Client: The target is a helix-turn-helix domain-containing protein from Tsukamurella.

Target sequence: MTTSSLGAPRVLLSAKQLEQRYGISVNTWRYWRQCGTGPAAVVLGKRKILYDVDVVERWIAARSEQETA

Starting antibody Fv, numbered sequentially along each chain: VH: QVQLVQSGGEVKKPGASVKVSCKASGYRFTRYDASWVRQAPGQGLEWMGWIQPYDGRTNYEQKFQGRVTMTTDTSTGTAYMELRSLTSDDTAVYYCARLHEDYKSGGGITGMDVWGQGTTVTVSS VL: DIQLTQSPDSLAVSLGERATINCKSSQSLSDIDLGKNFVAWYQQKPGQPPKLLIYWASTRASGVPDRFSGSGSGTDFTLTISSLQAEDVAVYYCQQDKQAPVTFGGGTKVDIK

Predicted starting complex, target first:
């Protein structure tokens, strides 16, 4: 049995913090949420939208521009 | 050559399920979402949903929520769409399509740029 | 959900003449900050899957002939075939991807007069 509760701290960033980190605008992150095509978001409490950095990093890696069959 | 090749047509009875496969080749399967669109005879196009192959996350049209399951097998580059509890209203051609997004020009979906040949599903008693 | 209404339902045009297809959305498809209108146009020839022609309202997809052009913004969009060819007999669909769920117009059948 594997468990992942609270073993390692999550790094959660807002879209503005992601813009600062990755250079992808807040408006792009909003668009992806509207379409359901971006990385999974984390909704906390009263409509606070955050992103787990590990999830974002994996999503970016999966969608890299290098195309190999 | 980028292509999507779908499984063959099927005849089903009401109440049955159908599972359509869509084999991708010529591109990195995990880079693009797979979209499913159907078209009833003589009718327009109807979006069913899409799936991100990397993590299996789906976004279904509300009409199909609870009856559809989309999955992928990343080791073979194959997308699947299963539709359950079929009725005659589900008689249609079912298409898979690659959803393209351009990340360099500020981001944004450009559309479904590669389509499978379609799979005819006929539901009759 | 965003509804798309195409007009006309069908259109007969003489070879070499202009065909014009309209698509009206129930909500704006414009994203001012991204600088795009999230509208795509597809061609579906008899017995074939759809083919992407135009995205972001006016950008022609790779390999699409120059006679196909898209225009419009906000809620009103147009596909124009400047000089209709025999191979352009098809049904044409607009589609929005401003937000999920993705929706299509009802289609416009284009025939040779």
């Amino acid at each position: 049995m594997t468990t992942s509760s609270l073993g390692a701290p999550r790094v959660l960033l807002s879209a503005k913090q992601l813009e600062q980190r990755y250079g992808i605008s807040v408006n792009t992150w909003r668009y992806w949420r509207q379409c359901g095509t971006g990385p999974a978001a984390v909704v906390l409490g009263k409509r606070k939208i955050l992103y787990d950095v590990d999830v974002v990093e994996r999503w970016i890696a999966a969608r890299s521009e290098q195309e190999t069959a | 050559q980028v292509q999507l090749v779908q499984s063959g047509g099927e005849v089903k009875k009401p109440g049955a399920s159908v599972k359509v496969s869509c084999k991708a080749s010529g591109y990195r399967f995990t880079r693009y979402d797979a979209s499913w669109v159907r078209q009833a005879p003589g009718q327009g196009l109807e979006w069913m949903g899409w799936i991100q192959p990397y993590d299996g996350r789906t976004n279904y049209e509300q009409k199909f929520q609870g009856r559809v399951t989309m999955t992928t097998d990343t080791s073979t580059g194959t997308a699947y769409m299963e539709l359950r509890s079929l009725t005659s209203d589900d008689t249609a051609v079912y298409y898979c399509a690659r959803l393209h997004e351009d990340y360099k020009s500020g981001g944004g979906i450009t559309g479904m740029d590669v389509w499978g040949q379609g799979t005819t599903v006929t539901v009759s008693s | 959900d965003i509804q798309l209404t195409q007009s006309p339902d069908s259109l007969a045009v003489s070879l070499g003449e202009r065909a014009t297809i309209n698509c009206k959305s129930s909500q704006s498809l414009s994203d001012i900050d991204l600088g795009k209108n999230f509208v795509a146009w597809y061609q579906q020839k008899p017995g074939q899957p759809p083919k992407l022609l135009i995205y972001w309202a006016s950008t022609r997809a790779s390999g699409v002939p120059d006679r196909f052009s898209g225009s419009g913004s906000g809620t009103d969009f147009t596909l124009t075939i400047s000089s209709l060819q025999a191979e352009d007999v098809a049904v044409y669909y607009c589609q929005q991807d401003k937000q999920a769920p993705v929706t299509f117009g009802g289609g416009t059948k284009v025939d040779i007069k």

Consultant: All structures and binding effects here are model predictions, so experiments could show otherwise.

Client: What do heavy-chain Y27E/R28Q/L99F/G108E do?

Consultant: Tyr27 has no stable contact, while Arg28 grazes target Gln66 and Glu67, Leu99 target Thr37, and Gly108 target Tyr31. The design ranks far lower and cannot be placed reliably. Such faint contacts explain little, though added negative charge may suit the region around Glu67 poorly.

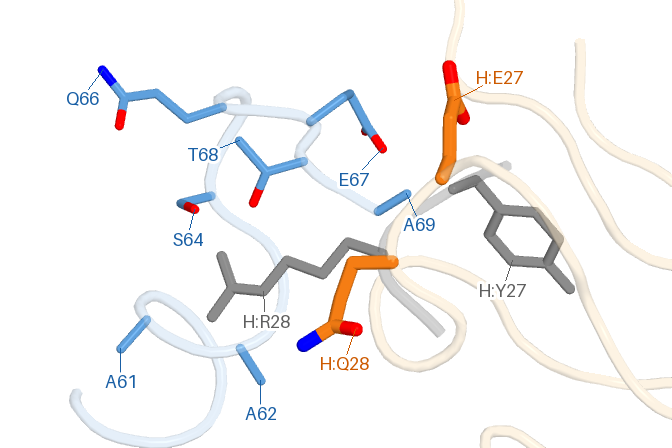
Heavy-chain R28Q/Y27E on the earlier pose near target Gln66 and Glu67, with old side chains gray, new ones orange and target residues blue. Here and below, any dashes link polar atoms that lie close in one sampled model; a bond that most other predictions lack is treated as absent in the text.

Client: What about heavy-chain R31K with light-chain K98Y/Q99K?

Consultant: Arg31 lies against target Arg63 and salt-bridges Glu67. Lys98 hydrogen-bonds through its backbone to target Gln34, which Gln99 also touches. This design is predicted to bind better and becomes the current lead. Lys31 pairs with target Glu65 and adds a backbone hydrogen bond to Arg63. Tyr98 keeps its backbone bond and meets target Tyr31, while Lys99 stays against Gln34. The added bond and aromatic contact may outweigh hydrogen bonds lost elsewhere, but no replacement earns credit alone.

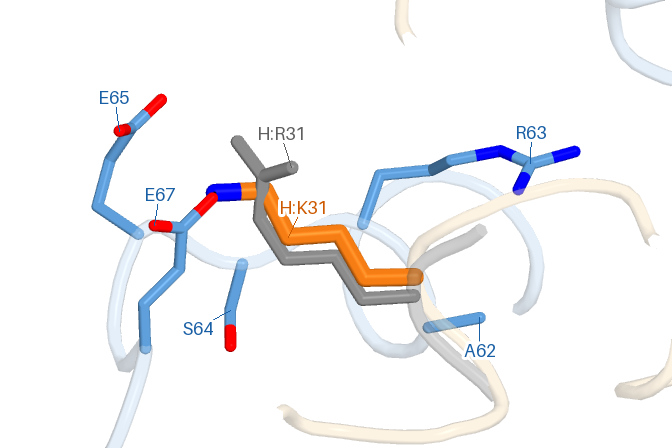
Heavy-chain R31K beside target Arg63, Glu65 and Glu67.

Client: And heavy-chain Y32F/R57N/S105R?

Consultant: Tyr32 brushes target Arg63. Arg57 bonds to the target's Gly38 backbone and touches Ala40; Ser105 touches target Ile24 and bonds to the Ser25 backbone. The set is expected to hurt greatly, and its placement is uncertain. Asparagine may be too short to reach, or arginine too bulky for serine's place.

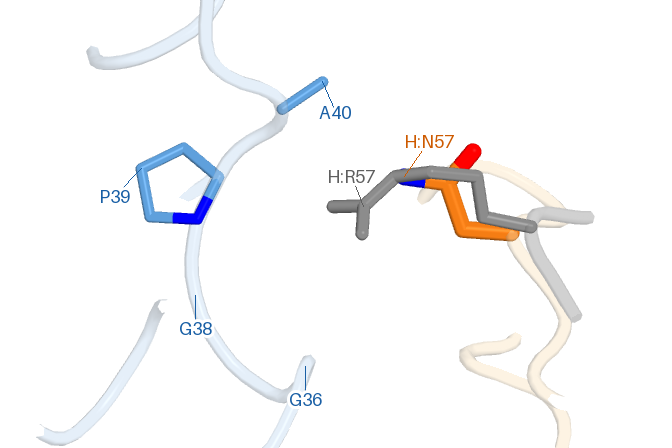
Heavy-chain R57N on the earlier pose near target Gly38 and Ala40.

Client: How do heavy-chain Y54L/Y103K/G106R fare?

Consultant: Tyr54 rests on target Trp59 and Ala62. Tyr103 contacts target Trp32, Trp59 and Arg63, hydrogen-bonding to the last, and Gly106's backbone bonds to target Thr28. The design ranks far lower, without a dependable structure. Lysine plausibly fits badly among tryptophans and beside a positive arginine.

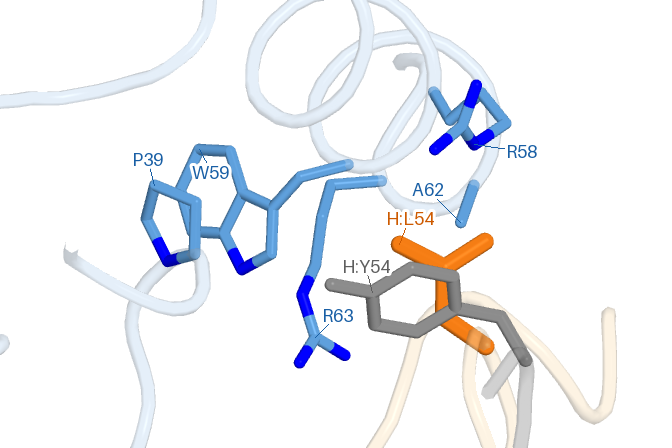
Heavy-chain Y54L on the earlier pose near target Trp59 and Ala62.

Client: Suppose we make heavy-chain Y27T/Y103D/G106L and light-chain Y98L?

Consultant: Tyr27 has no lasting contact, Tyr103 and Gly106 sit as just described, and Tyr98 engages target Tyr31 and Gln34. Predicted binding is far worse, with no trustworthy arrangement. Aspartate could complement Arg63, but probably cannot cover the tryptophans as a ring does.

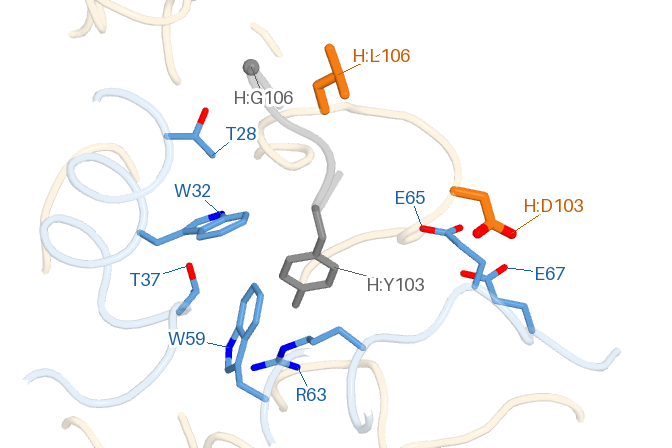
Heavy-chain Y103D/G106L on the earlier pose near target Thr28, Trp32, Trp59 and Arg63.

Client: What of heavy-chain D33S/Y103L with light-chain D31S/K99D?

Consultant: Asp33 salt-bridges target Arg63, which Tyr103 also holds. Asp31 salt-bridges target Arg30, and Lys99 touches target Gln34. This ranks lower. Both serines give up the bridges, Leu103 keeps only Trp32, and Asp99 still meets Gln34. Heavy-chain Glu101 now pairs with Arg63, apparently too little compensation.

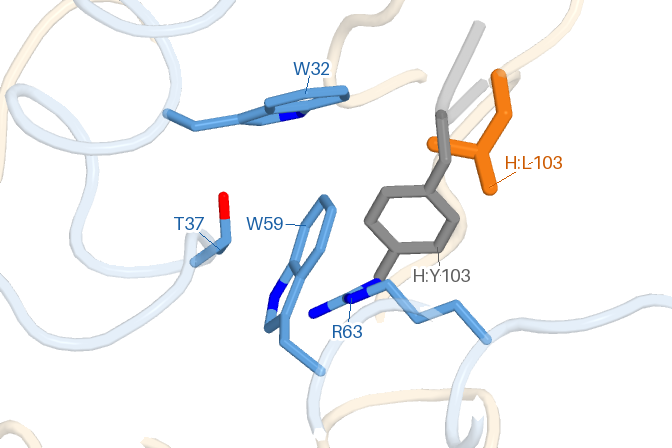
Heavy-chain Y103L beside target Trp32, Trp59 and Arg63.

Client: And heavy-chain D33G/Y103F with light-chain L34F/D97E?

Consultant: Asp33 and Tyr103 both hold target Arg63. Leu34 touches target Asn27 and Tyr31, and Asp97's backbone bonds to that tyrosine. The design is predicted to bind far worse, and its position is unresolved. Phenylalanine preserves the ring at 103, but removing both the hydroxyl and Asp33's charge may leave Arg63 poorly partnered.

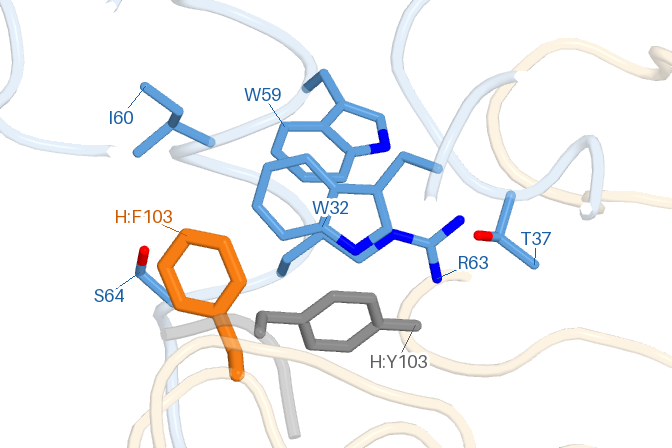
Heavy-chain Y103F near target Trp32, Trp59 and Arg63.

Client: How about heavy-chain Y103N with light-chain L34F/D97V?

Consultant: Tyr103 spans the target's tryptophans and Arg63, while Leu34 and Asp97 meet target Tyr31. These replacements are expected to hurt. Phe34 adds target Thr28 and Val97 keeps the backbone bond, but Asn103 makes no stable contact. Uncovering the tryptophans is a likely cost, along with side-chain contacts lost at light-chain Tyr98 and Lys99.

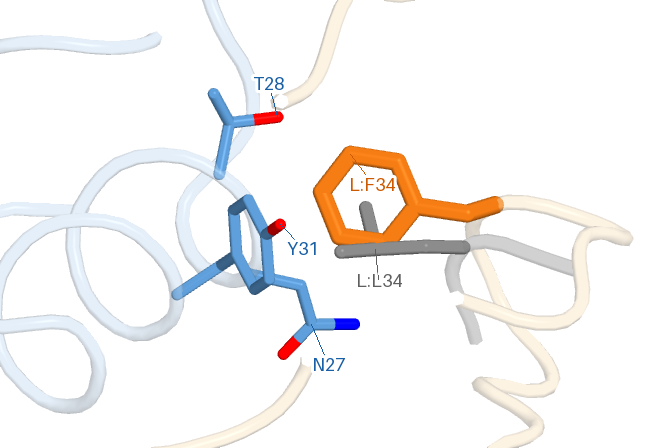
Light-chain L34F beside target Asn27, Thr28 and Tyr31.

Client: What happens with heavy-chain Y32S/G108K and light-chain Y98S?

Consultant: Tyr32 skims target Arg63 and Gly108 skims target Tyr31, while Tyr98 engages Tyr31 and Gln34. The design ranks far lower, with no reliable placement. Losing aromatic surface or crowding glycine's place could each be responsible.

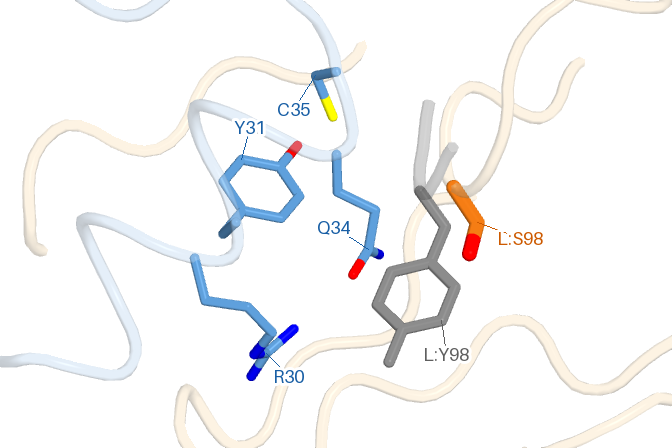
Light-chain Y98S on the earlier pose near target Tyr31 and Gln34.

Client: And heavy-chain T30I/Y103R/I109V?

Consultant: Thr30's backbone and Tyr103's side chain bond to target Arg63. Ile109 touches target Tyr31 and Cys35, with a backbone bond to the former. The prediction is far worse binding, and the antibody shifts. Ile30 only grazes target Ala62, Arg103 touches Arg63 but neither tryptophan, and Val109 keeps just the backbone bond. Lost nonpolar contact probably contributes.

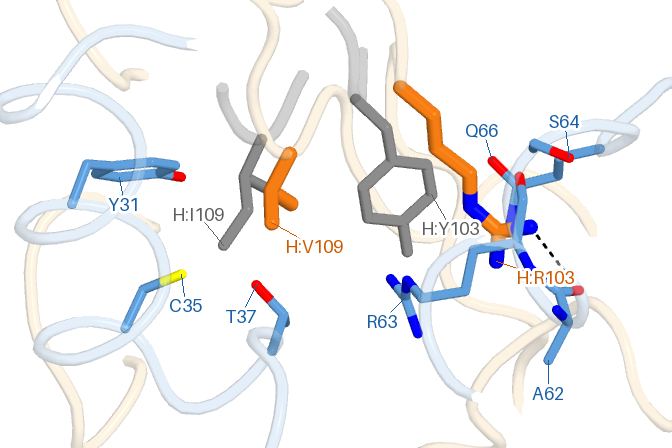
Heavy-chain Y103R/I109V near target Tyr31, Cys35 and Arg63.

Client: What do heavy-chain T30R/Y54I/R57Y/E101M give?

Consultant: Thr30 bonds to target Arg63, Tyr54 rests on target Trp59 and Ala62, Arg57 meets target Gly38 and Ala40, and Glu101 hydrogen-bonds to target Trp32 and Thr37. This ranks higher and becomes the current lead. Arg30 salt-bridges target Glu65, Ile54 touches Arg58 and Ala62, and Tyr57 keeps Ala40. Met101 nestles against Trp32, Thr37 and Trp59. A flexible nonpolar chain plausibly suits those tryptophans, and positive charge the acidic end, though their contributions cannot be separated.

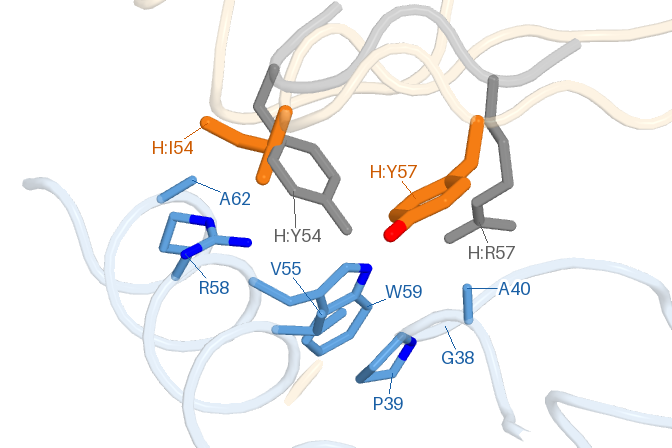
Heavy-chain Y54I/R57Y beside target Ala40, Arg58 and Ala62.

Client: What about heavy-chain D55L with light-chain L34F/F38I?

Consultant: Asp55 salt-bridges target Arg58, while Leu34 and Phe38 lie against target Tyr31. The combination is expected to hurt badly, leaving the complex uncertain. Leucine cannot form that bridge, and the other replacements may disturb the fit around Tyr31.

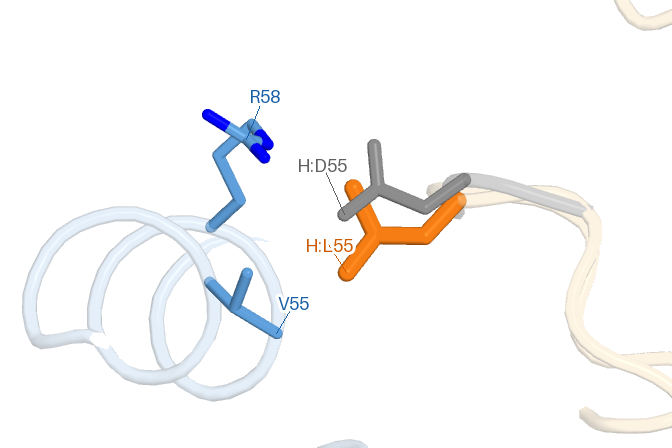
Heavy-chain D55L on the earlier pose near target Val55 and Arg58.

Client: And heavy-chain Y27V/R28M with light-chain F38D/Y98K?

Consultant: Tyr27 brushes target Glu67; Arg28 bonds to Glu67 and the Gln66 backbone. Phe38 and Tyr98 both contact target Tyr31. The design ranks far lower and has no dependable arrangement. Charged groups probably substitute poorly for the rings around Tyr31, and methionine lacks arginine's side-chain hydrogen bonding.

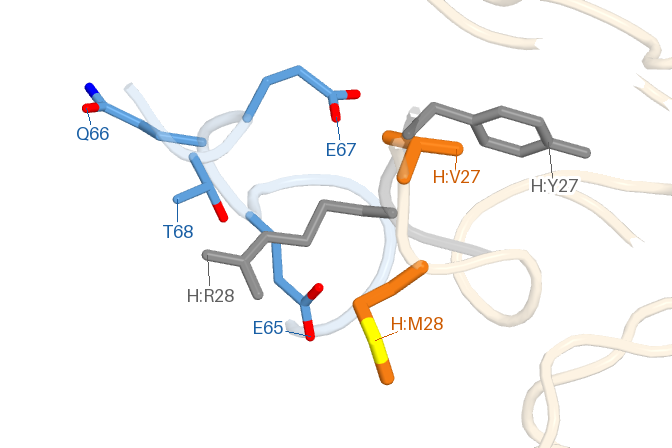
Heavy-chain R28M/Y27V on the earlier pose near target Gln66 and Glu67.

Client: How do heavy-chain R28Q/Y32N and light-chain A100P do?

Consultant: Arg28 and Tyr32 hydrogen-bond to target Glu67. Ala100 touches target Cys35 and shares a backbone bond with Gln34. They are predicted to bind far worse, with the placement in doubt. Proline has no backbone NH to donate, and the shorter heavy-chain residues may miss their partners.

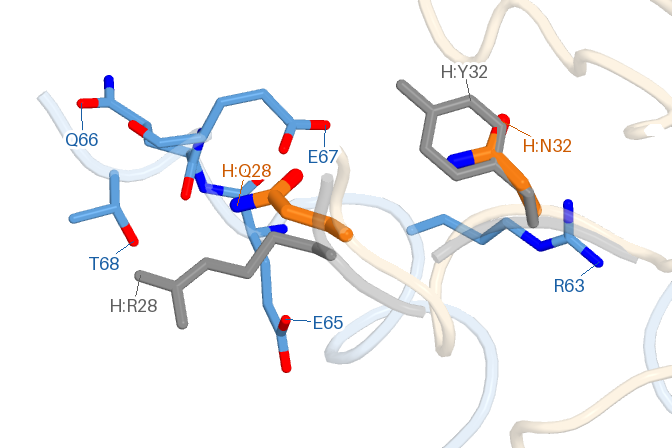
Heavy-chain R28Q/Y32N on the earlier pose near target Gln66 and Glu67.

Client: What about heavy-chain R30T/I54Y/Y103I with light-chain Y98K?

Consultant: Arg30 pairs with target Glu65, and Ile54 touches target Arg58 and Ala62. Tyr103 spans target Ile24, Trp32, Trp59, Ile60 and Arg63; Tyr98 covers target Tyr31 and Gln34. This ranks far lower. Thr30 merely grazes Ala62, Tyr54 meets Arg58 and Trp59, Ile103 keeps only the tryptophans, and Lys98 only its backbone bond. Heavy-chain Asp55 also loses its bridge. The shrunken contact surface probably matters.

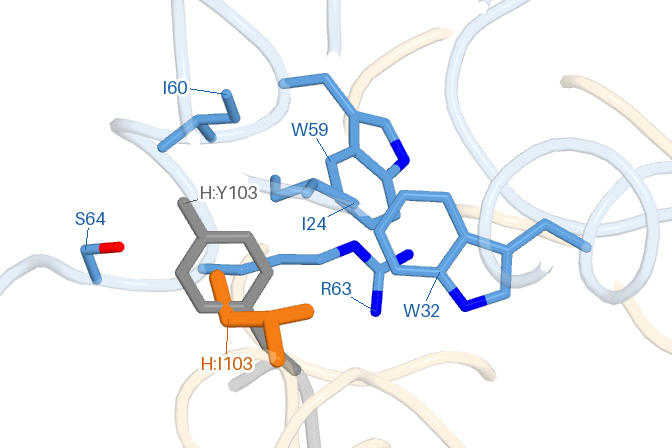
Heavy-chain Y103I beside target Ile24, Trp32, Trp59, Ile60 and Arg63.

Client: Which design is best overall?

Consultant: The current lead, carrying heavy-chain T30R/R31K/Y54I/R57Y/E101M and light-chain K98Y/Q99K. It is predicted to bind better than the start, with moderate confidence in its interface.

Its sequence: VH: QVQLVQSGGEVKKPGASVKVSCKASGYRFRKYDASWVRQAPGQGLEWMGWIQPIDGYTNYEQKFQGRVTMTTDTSTGTAYMELRSLTSDDTAVYYCARLHMDYKSGGGITGMDVWGQGTTVTVSS VL: DIQLTQSPDSLAVSLGERATINCKSSQSLSDIDLGKNFVAWYQQKPGQPPKLLIYWASTRASGVPDRFSGSGSGTDFTLTISSLQAEDVAVYYCQQDYKAPVTFGGGTKVDIK

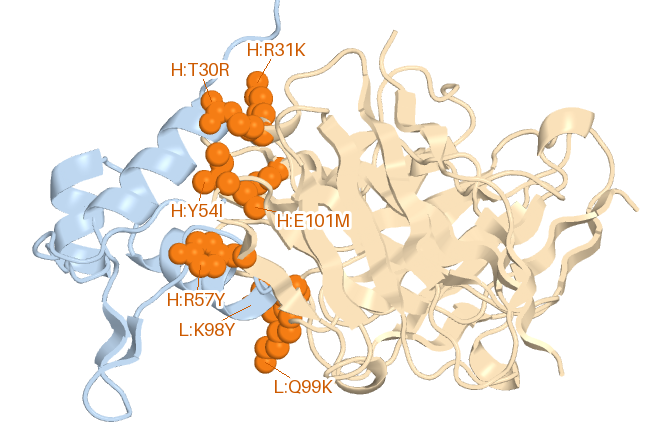
The whole final complex, target pale blue and binder pale orange, with side chains that differ from the start as orange spheres.

Client: What does this target want from a binder?

Consultant: The predictions favor heavy-chain Tyr103 and nonpolar Met101 against target Trp32 and Trp59, and light-chain Leu34, Phe38 and Tyr98 around target Tyr31. They favor positive heavy-chain residues at 28, 30 and 31 near target Glu65 and Glu67, and heavy-chain Asp33 and Asp55 opposite target Arg63 and Arg58.

They disfavor removing those charge pairs, enlarging heavy-chain Gly106 or Gly108, and putting proline at light-chain 100. Every design replacing heavy-chain Tyr103 ranks lower, even with phenylalanine. Since replacements always come in groups, each of these preferences remains an inference.